# Editing a Minibinder Against a DUF192 Domain-Containing Protein, Round by Round

Target, a DUF192 domain-containing protein from Pseudidiomarina: MKQGRFILRKSGRCIWREVKVMEYFPQRLVGMLYLRVASPQRAFWFPRCNAIHTWGMRFAIDVIGLDKQLRIATVVRNVQPAQVVRLAGVDSIIECEAGCPLPLETWIGDHLEFANKELCYE

Starting binder, a 67-residue minibinder: NEASRTLERLIAKVARAGEDVEAYERAVREFRRFLRSVSRSQGALREAIRMLISDMEEFLREMRRRQ

Backbone model:
Amino acid sequence: MKQGRFILRKSGRCIWREVKVMEYFPQRLVGMLYLRVASPQRAFWFPRCNAIHTWGMRFAIDVIGLDKQLRIATVVRNVQPAQVVRLAGVDSIIECEAGCPLPLETWIGDHLEFANKELCYE
Amino acid sequence: NEASRTLERLIAKVARAGEDVEAYERAVREFRRFLRSVSRSQGALREAIRMLISDMEEFLREMRRRQ
Repeated sequence: MKQGRFILRKSGRCIWREVKVMEYFPQRLVGMLYLRVASPQRAFWFPRCNAIHTWGMRFAIDVIGLDKQLRIATVVRNVQPAQVVRLAGVDSIIECEAGCPLPLETWIGDHLEFANKELCYE
Repeated sequence: NEASRTLERLIAKVARAGEDVEAYERAVREFRRFLRSVSRSQGALREAIRMLISDMEEFLREMRRRQ
């Protein structure tokens, strides 16, 4: 599974330090459904995705929609379990635990960059 | 409620399937049967079921292509 960081291009600020990339269905399904420990530096990125459902989730999430250029297009906070969220004009989605302290809305229109994490040695 | 709990049970089964083609084929049939039973008034639940079916079918096509 790919891991990396999201960085705000204009400032170089690392927004999420631990990003897991949910490229395939099994990863997407298992990702946030079973995690019990939250961190403000952890997020899940869903490429080629403009809609989510939250059935099976055990906590609320904040949802960030990105366009094809990885600009932040929309921010939807505090999405509860058992809902569907569909984001117009979005090419990918970032999910994190609800209550993200970052001022995400002030960055709408700004580009993010994804930086791959090198594989760790044992 | 009952329909949401049923969907959550079905999701849990799929989450344990890994990359088992037969498990996903059974899951798609099960989800389609479930969708037919869900009231039209539960639009969001029905949409979530359709999204899951679509995702599983896409993954099945990918697995079959590798063969």

Structures and outcomes alike are computed rather than measured, so real binding could turn out differently in an experiment.

## Round 1: Glu47Tyr

The starting design serves as the first baseline. Its Glu47, on helix 3, lies against the target's Val84 and forms a salt bridge with the target's Arg86. The edit puts a tyrosine there.

The edited design ranks far lower, and the baseline stays as it was. In the model, Tyr47 still touches Val84 and Arg86 and even makes a hydrogen bond to the arginine. What it lacks is a negative charge, so the likely reason is that a neutral hydrogen bond does not make up for the lost salt bridge.

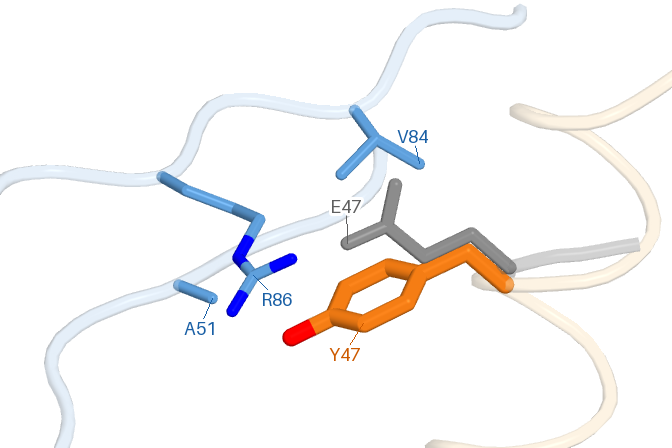
Close-up of Glu47Tyr, with the old side chain in gray, the new one in orange, and the target's Ala51, Val84 and Arg86 in blue. The close-ups each come from a single predicted structure, whose polar contacts are dashed; the discussion ignores those that don't recur across predictions.

## Round 2: Tyr24Phe, Leu45Phe and Glu47Gln

Three edits arrive together. The binder's Tyr24, on helix 2, rests on the target's Phe25. Leu45, on helix 3, covers the target's Trp55. Glu47 is again the partner of the target's Arg86, and glutamine keeps roughly its size while removing its charge.

By the model, this version is much less likely to bind, and none of the three edits is kept. The prediction gives no trustworthy placement for the new side chains, so there are no new contacts to read. Losing the charge opposite Arg86 may contribute, but the round cannot separate that from the two phenylalanines.

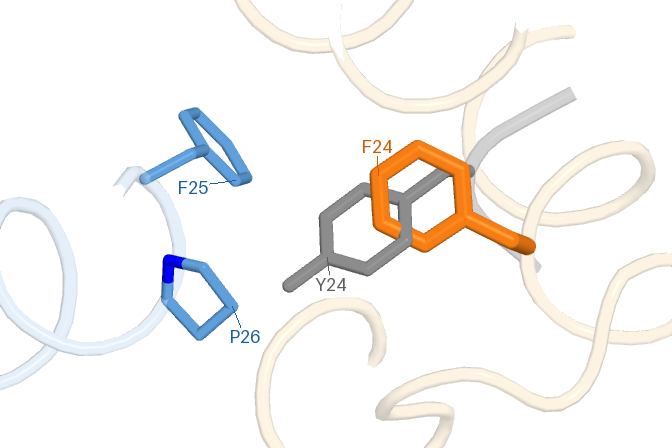
Close-up of Tyr24Phe, with the target's Phe25 and Pro26.

## Round 3: Ser4Phe, Ala44Tyr and Met51Glu

The binder's Ser4, on helix 1, makes a hydrogen bond to the target's Trp55. Ala44, on helix 3, only grazes the target's Trp55 and Val84. Met51, farther along helix 3, sits against the target's Ala51, Ile52 and His53. The edits bring in two large aromatic residues and one acid.

Predicted affinity falls sharply, and the baseline is unchanged. Once more the model offers no dependable pose for the new residues. One plausible cause is the charge of Glu51, placed where an uncharged side chain had met the target's Ala51 and Ile52, though the two bulky edits could matter just as much.

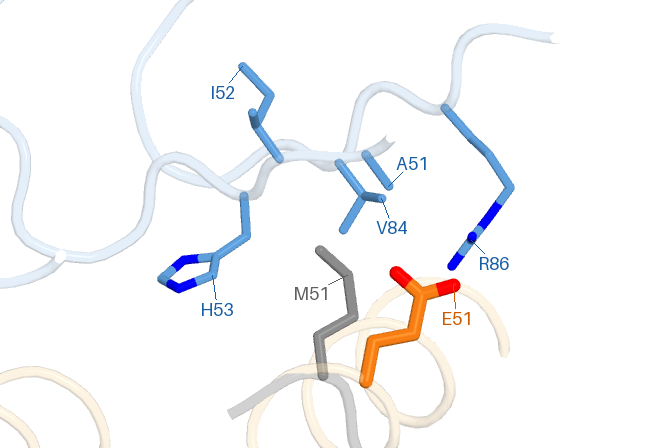
Close-up of Met51Glu, laid onto the earlier design's pose, with the target's Ala51, Ile52, His53, Val84 and Arg86.

## Round 4: Tyr24Leu, Leu45Glu and Leu52His

The binder's Tyr24 and Leu45 are edited again, this time to leucine and glutamate. The third position, Leu52 on helix 3, touches the target's Phe25 and His53, and here it becomes histidine.

The combination scores far below the baseline, which stays in place. Leu24 still rests on Phe25, and Glu45 still lies along Trp55. His52 gains a hydrogen bond to the target's His53 but no longer reaches Phe25. Elsewhere, the binder's Glu19 picks up a contact with the target's Pro26 while Phe59 loses its own. Two greasy side chains have become polar ones beside aromatic target residues, which probably costs more than the new hydrogen bond returns.

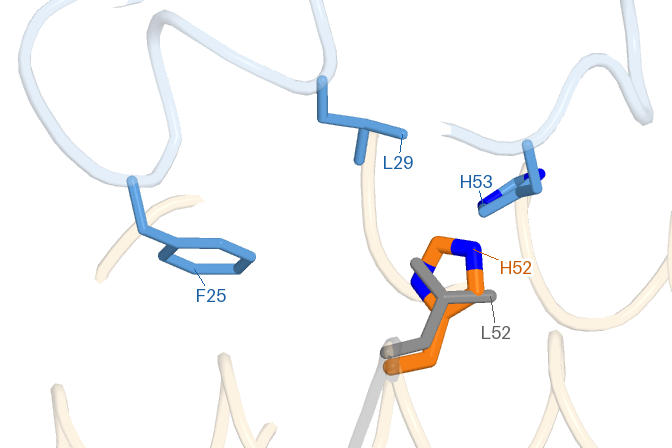
Close-up of Leu52His, with the target's Phe25, Leu29 and His53.

## Round 5: Met51Val

Now the binder's Met51 is changed alone. It still lies against the target's Ala51, Ile52 and His53, and valine is a shorter, branched replacement that remains hydrophobic.

This single edit is predicted to be very harmful, so methionine stays. The model cannot place Val51 with confidence. Since the greasy character is kept, lost length is a reasonable suspect: valine may be too short to fill the space.

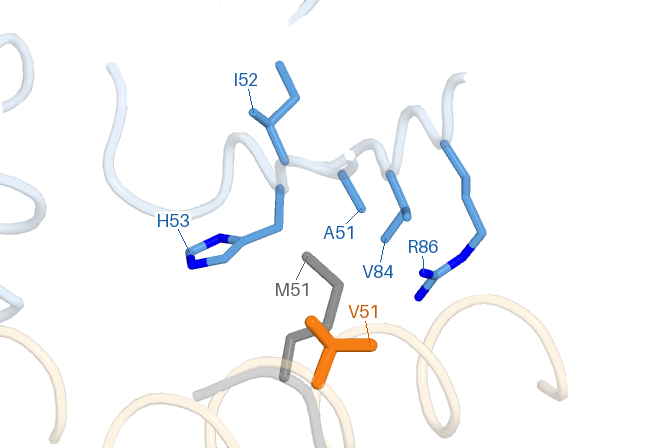
Close-up of Met51Val, laid onto the earlier design's pose, with the target's Ala51, Ile52, His53, Val84 and Arg86.

## Round 6: Leu52Met

The binder's Leu52, which bridges the target's Phe25 and His53, becomes methionine, also hydrophobic but longer and more flexible.

The result ranks far below the baseline, and Leu52 is retained. Met52 keeps His53 but gives up Phe25. Changes also appear at a distance: the binder's Glu8 and Ile11 lose contact with the target's Trp55, while Ala44 gains one. The differently shaped side chain seems to fit this spot poorly, perhaps disturbing how the helices settle on the target.

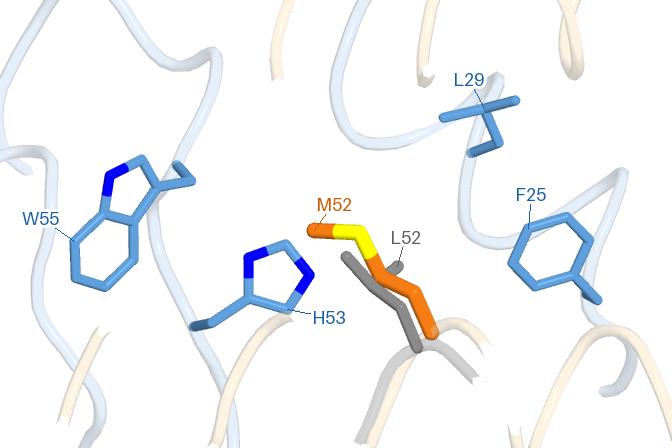
Close-up of Leu52Met, with the target's Phe25, Leu29, His53 and Trp55.

## Round 7: Phe31Tyr, Gly43Arg and Phe59Trp

Two of these edits fall where the binder has no steady contact with the target: Phe31 on helix 2 and Gly43 on helix 3. The third, Phe59 on helix 3, lies against the target's Phe25 and Pro26, and tryptophan gives it a larger aromatic surface.

This version ranks higher, and all three edits carry forward into a new baseline. Trp59 holds Phe25 and Pro26 and adds the target's Tyr24. Nearby on the binder, Asp55 now forms a salt bridge with the target's Arg28, Glu58 forms one with Arg48, and Glu62 touches Tyr24; Val14 loses the target's Leu29. The broader aromatic contact and added charge pairs fit the gain, but the edits were not tested separately.

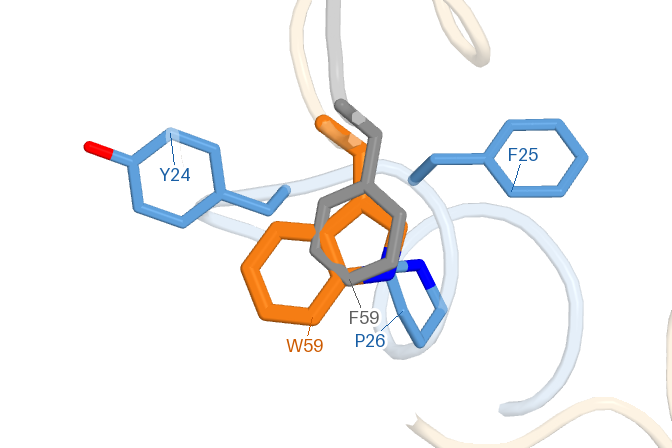
Close-up of Phe59Trp, with the target's Tyr24, Phe25 and Pro26.

## Round 8: Leu52Ser, Glu58Leu and Trp59Met

All three edits are on the binder's helix 3. Leu52 touches the target's Phe25 and His53, Glu58 pairs with the target's Arg48, and Trp59 covers the target's Tyr24, Phe25 and Pro26.

The model rates this design much less likely to bind, and the baseline holds. No reliable pose emerges for the replacements. The edits remove a greasy contact, a negative charge and an aromatic ring at once; any of these losses could weaken the interface, and the round does not say which dominates.

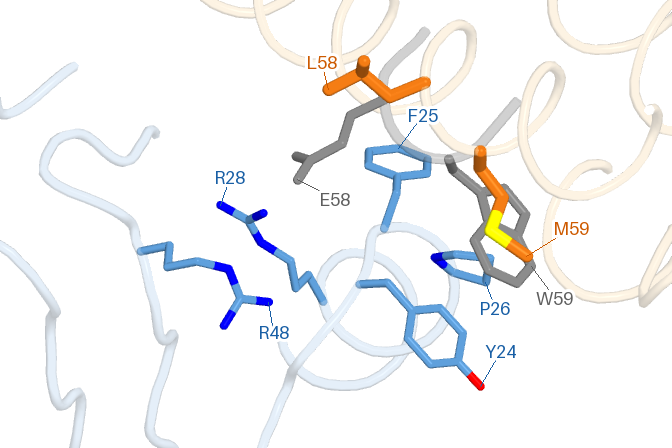
Close-up of Trp59Met and Glu58Leu, with the target's Tyr24, Phe25, Pro26, Arg28 and Arg48.

## Round 9: Ser39Pro

The binder's Ser39 sits in a loop and has no steady contact with the target. Proline makes that stretch of chain more rigid.

The edit is predicted to be harmless: the design scores about level with the baseline, which is kept unchanged. Pro39 has no steady target contact either, in keeping with a position that plays little direct part in binding.

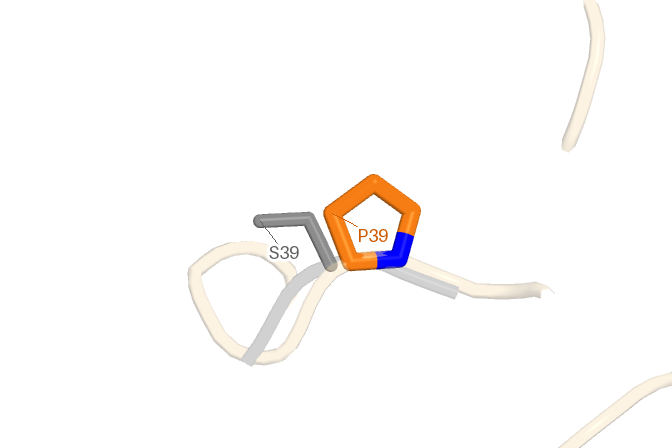
Close-up of Ser39Pro, where no target residue is close enough to be drawn.

## Round 10: Val14Trp, Glu47Ser and Ala48Thr

The binder's Val14, on helix 1, rests on the target's Phe25. Glu47 keeps its salt bridge with the target's Arg86, and its neighbor Ala48 nestles against the target's His53 and Trp55. The edits enlarge the first and third side chains and shrink the second.

Predicted affinity drops a long way, and nothing is carried forward. The new residues have no confident placement. Serine removes the charge facing Arg86, a likely part of the problem, yet added bulk at the other two sites may share the blame.

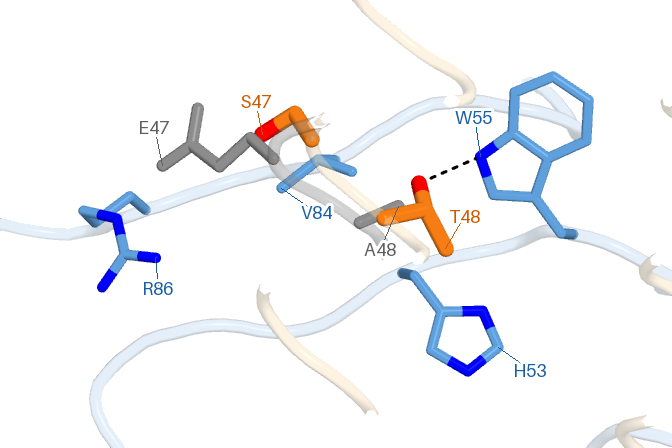
Close-up of Ala48Thr and Glu47Ser, with the target's His53, Trp55, Val84 and Arg86.

## Round 11: Leu7Val, Glu47Thr and Leu52His

The binder's Leu7, on helix 1, touches the target's Trp55 and is trimmed to valine. Glu47, paired with Arg86, becomes threonine. Leu52, set against the target's Phe25 and His53, becomes histidine.

The trio lands far below the baseline, which remains. Again the model commits to no pose for the edited side chains. Threonine cannot carry the charge that pairs with Arg86, which may explain part of the fall, but the separate contributions stay unknown.

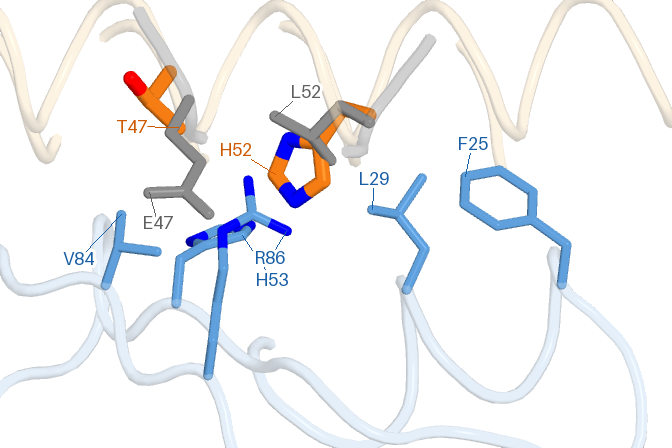
Close-up of Leu52His and Glu47Thr, with the target's Phe25, Leu29, His53, Val84 and Arg86.

## Round 12: Met56Ile

The binder's Met56, on helix 3, lies against the target's Phe25. Isoleucine is similarly greasy but branched and less flexible.

The edit is predicted to be harmful, though less severely than many others, and Met56 stays. Ile56 still touches Phe25, so the contacts do not explain the drop. A less adaptable shape beside the aromatic ring is one possibility.

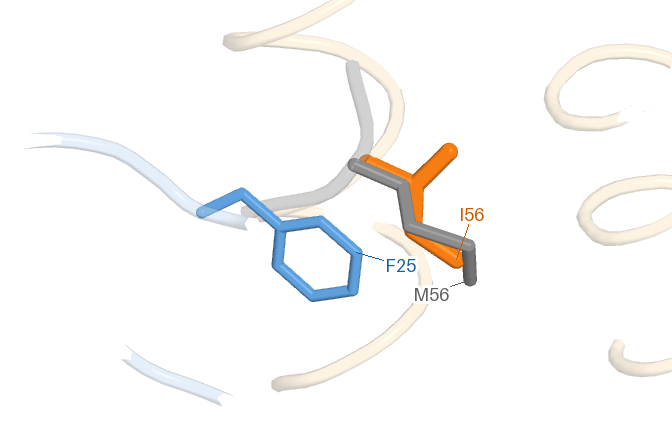
Close-up of Met56Ile, with the target's Phe25.

## Round 13: Arg32Lys, Met51Leu and Trp59Tyr

The binder's Arg32, on helix 2, has no steady target contact. Met51 now reaches the target's Val84 as well as Ala51, Ile52 and His53. Trp59 spans the target's Tyr24, Phe25 and Pro26.

Together the edits rank far lower, and the baseline is kept. Leu51 touches only Ala51, while Tyr59 holds Phe25 and Pro26 but loses Tyr24. Lys32 still makes no steady contact, and Val14 regains the target's Leu29. Tyrosine's smaller aromatic surface may matter, but this round alone cannot assign the loss.

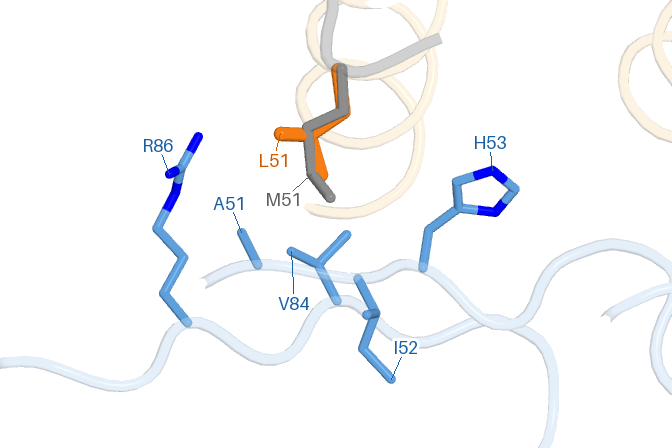
Close-up of Met51Leu in the triple edit, with the target's Ala51, Ile52, His53, Val84 and Arg86.

## Round 14: Met51Leu

Here the same methionine-to-leucine change is made by itself, with the binder's Arg32 and Trp59 left intact. The starting contacts are again the target's Ala51, Ile52, His53 and Val84.

The design scores above the baseline, and Leu51 carries forward. It touches only Ala51 and Ile52, so a count of neighbors does not explain the gain; a compact greasy side chain may simply fit better. The result also suggests that the previous round's loss came from Arg32Lys, Trp59Tyr or the combination, not from Met51Leu by itself.

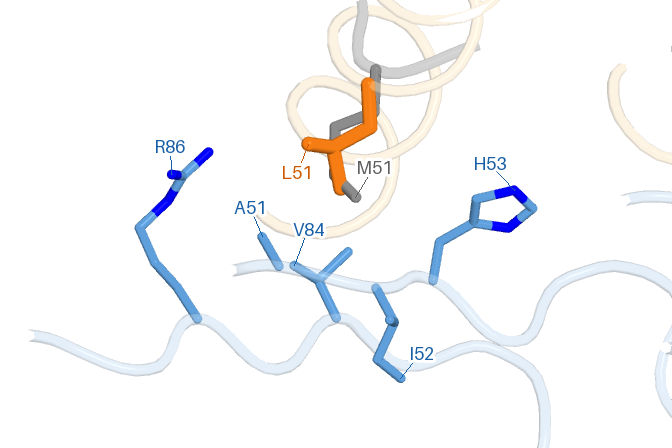
Close-up of Met51Leu as a single edit, with the target's Ala51, Ile52, His53, Val84 and Arg86.

## Round 15: Val14Leu

The binder's Val14 touches the target's Phe25. Leucine adds a little length and keeps the position hydrophobic.

The edited design ranks lower, and valine stays. Leu14 keeps Phe25 and gains the target's Leu29, so the contacts alone would not foretell this result. Slight crowding from the larger side chain is a possible reason.

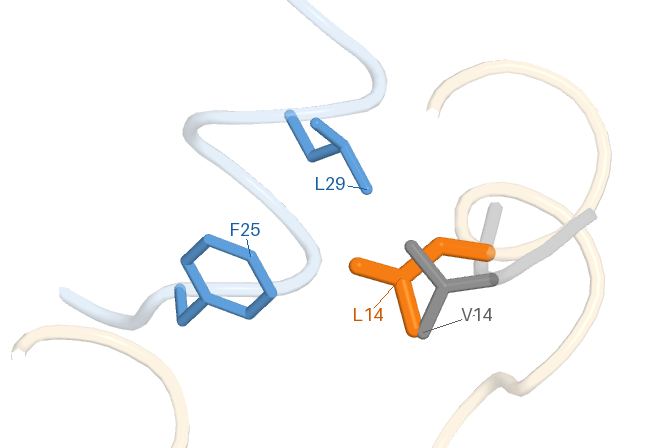
Close-up of Val14Leu, with the target's Phe25 and Leu29.

## Round 16: Ala48Tyr, Glu58His and Trp59Thr

The binder's Ala48 sits against the target's His53 and Trp55. Glu58 touches the target's Tyr24 and pairs with Arg48, while Trp59 covers Tyr24, Phe25 and Pro26. The edits put a large ring in place of a tiny side chain, remove an acid, and swap a broad aromatic for a small polar residue.

By the model, binding becomes far less likely, and the baseline stands. The new side chains have no dependable placement. Loss of the tryptophan's broad surface is a likely contributor, but the three effects cannot be untangled.

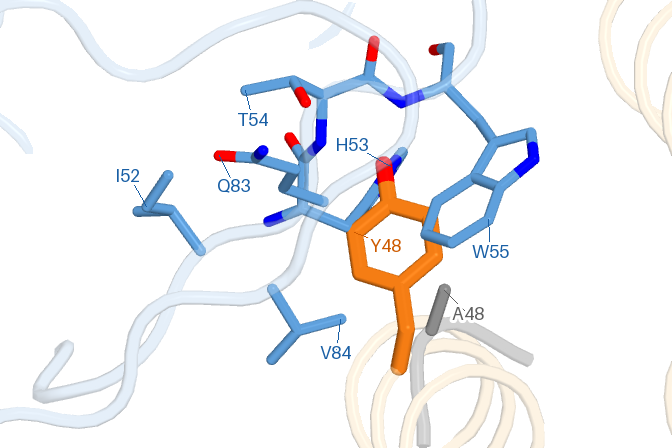
Close-up of Ala48Tyr, laid onto the earlier design's pose, with the target's Ile52, His53, Thr54, Trp55, Gln83 and Val84.

## The Final Design

The best design overall is the one from round 14. It carries Phe31Tyr, Gly43Arg, Met51Leu and Phe59Trp, and it ranks far above the starting design, with a confidently predicted interface.

Final binder: NEASRTLERLIAKVARAGEDVEAYERAVREYRRFLRSVSRSQRALREAIRLLISDMEEWLREMRRRQ

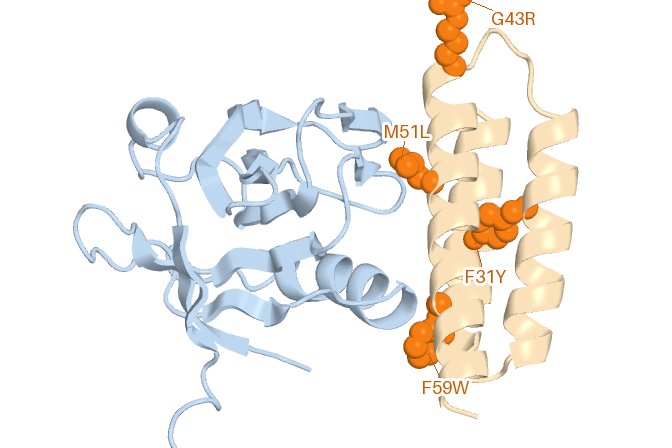
The whole final complex, with the target in pale blue, the binder in pale orange, and the side chains that differ from the start as orange spheres.

## What This Target Wants From a Binder

The predictions favor a binder whose helix 3 carries most of the interface, with helix 1 in support. At position 47 they favor glutamate, opposite the target's Arg86: tyrosine fails there alone, and glutamine, serine and threonine fail in company. Acids at 55 and 58 also suit the target's Arg28 and Arg48, though their value was never isolated.

Greasy positions need the right shape as well as the right character. Leucine is favored at 51, where valine does badly, and at 52, where methionine does. Methionine is preferred to isoleucine at 56, and valine to leucine at 14. At 59, tryptophan suits the target's Tyr24, Phe25 and Pro26; every design that replaces it ranks far lower, but always alongside other edits.

Around the target's Trp55, the modelled interface uses Ser4, Leu7, Leu45 and the small Ala48. Changes at these sites came only in losing groups, so keeping them is a cautious choice, not a proven need. What to avoid is clearest where single edits speak: giving up the charge at 47, or assuming that one hydrophobic residue can stand in for another. Extra contacts are no guarantee either, since Leu14 gains one and ranks lower, while Leu51 loses two and ranks higher.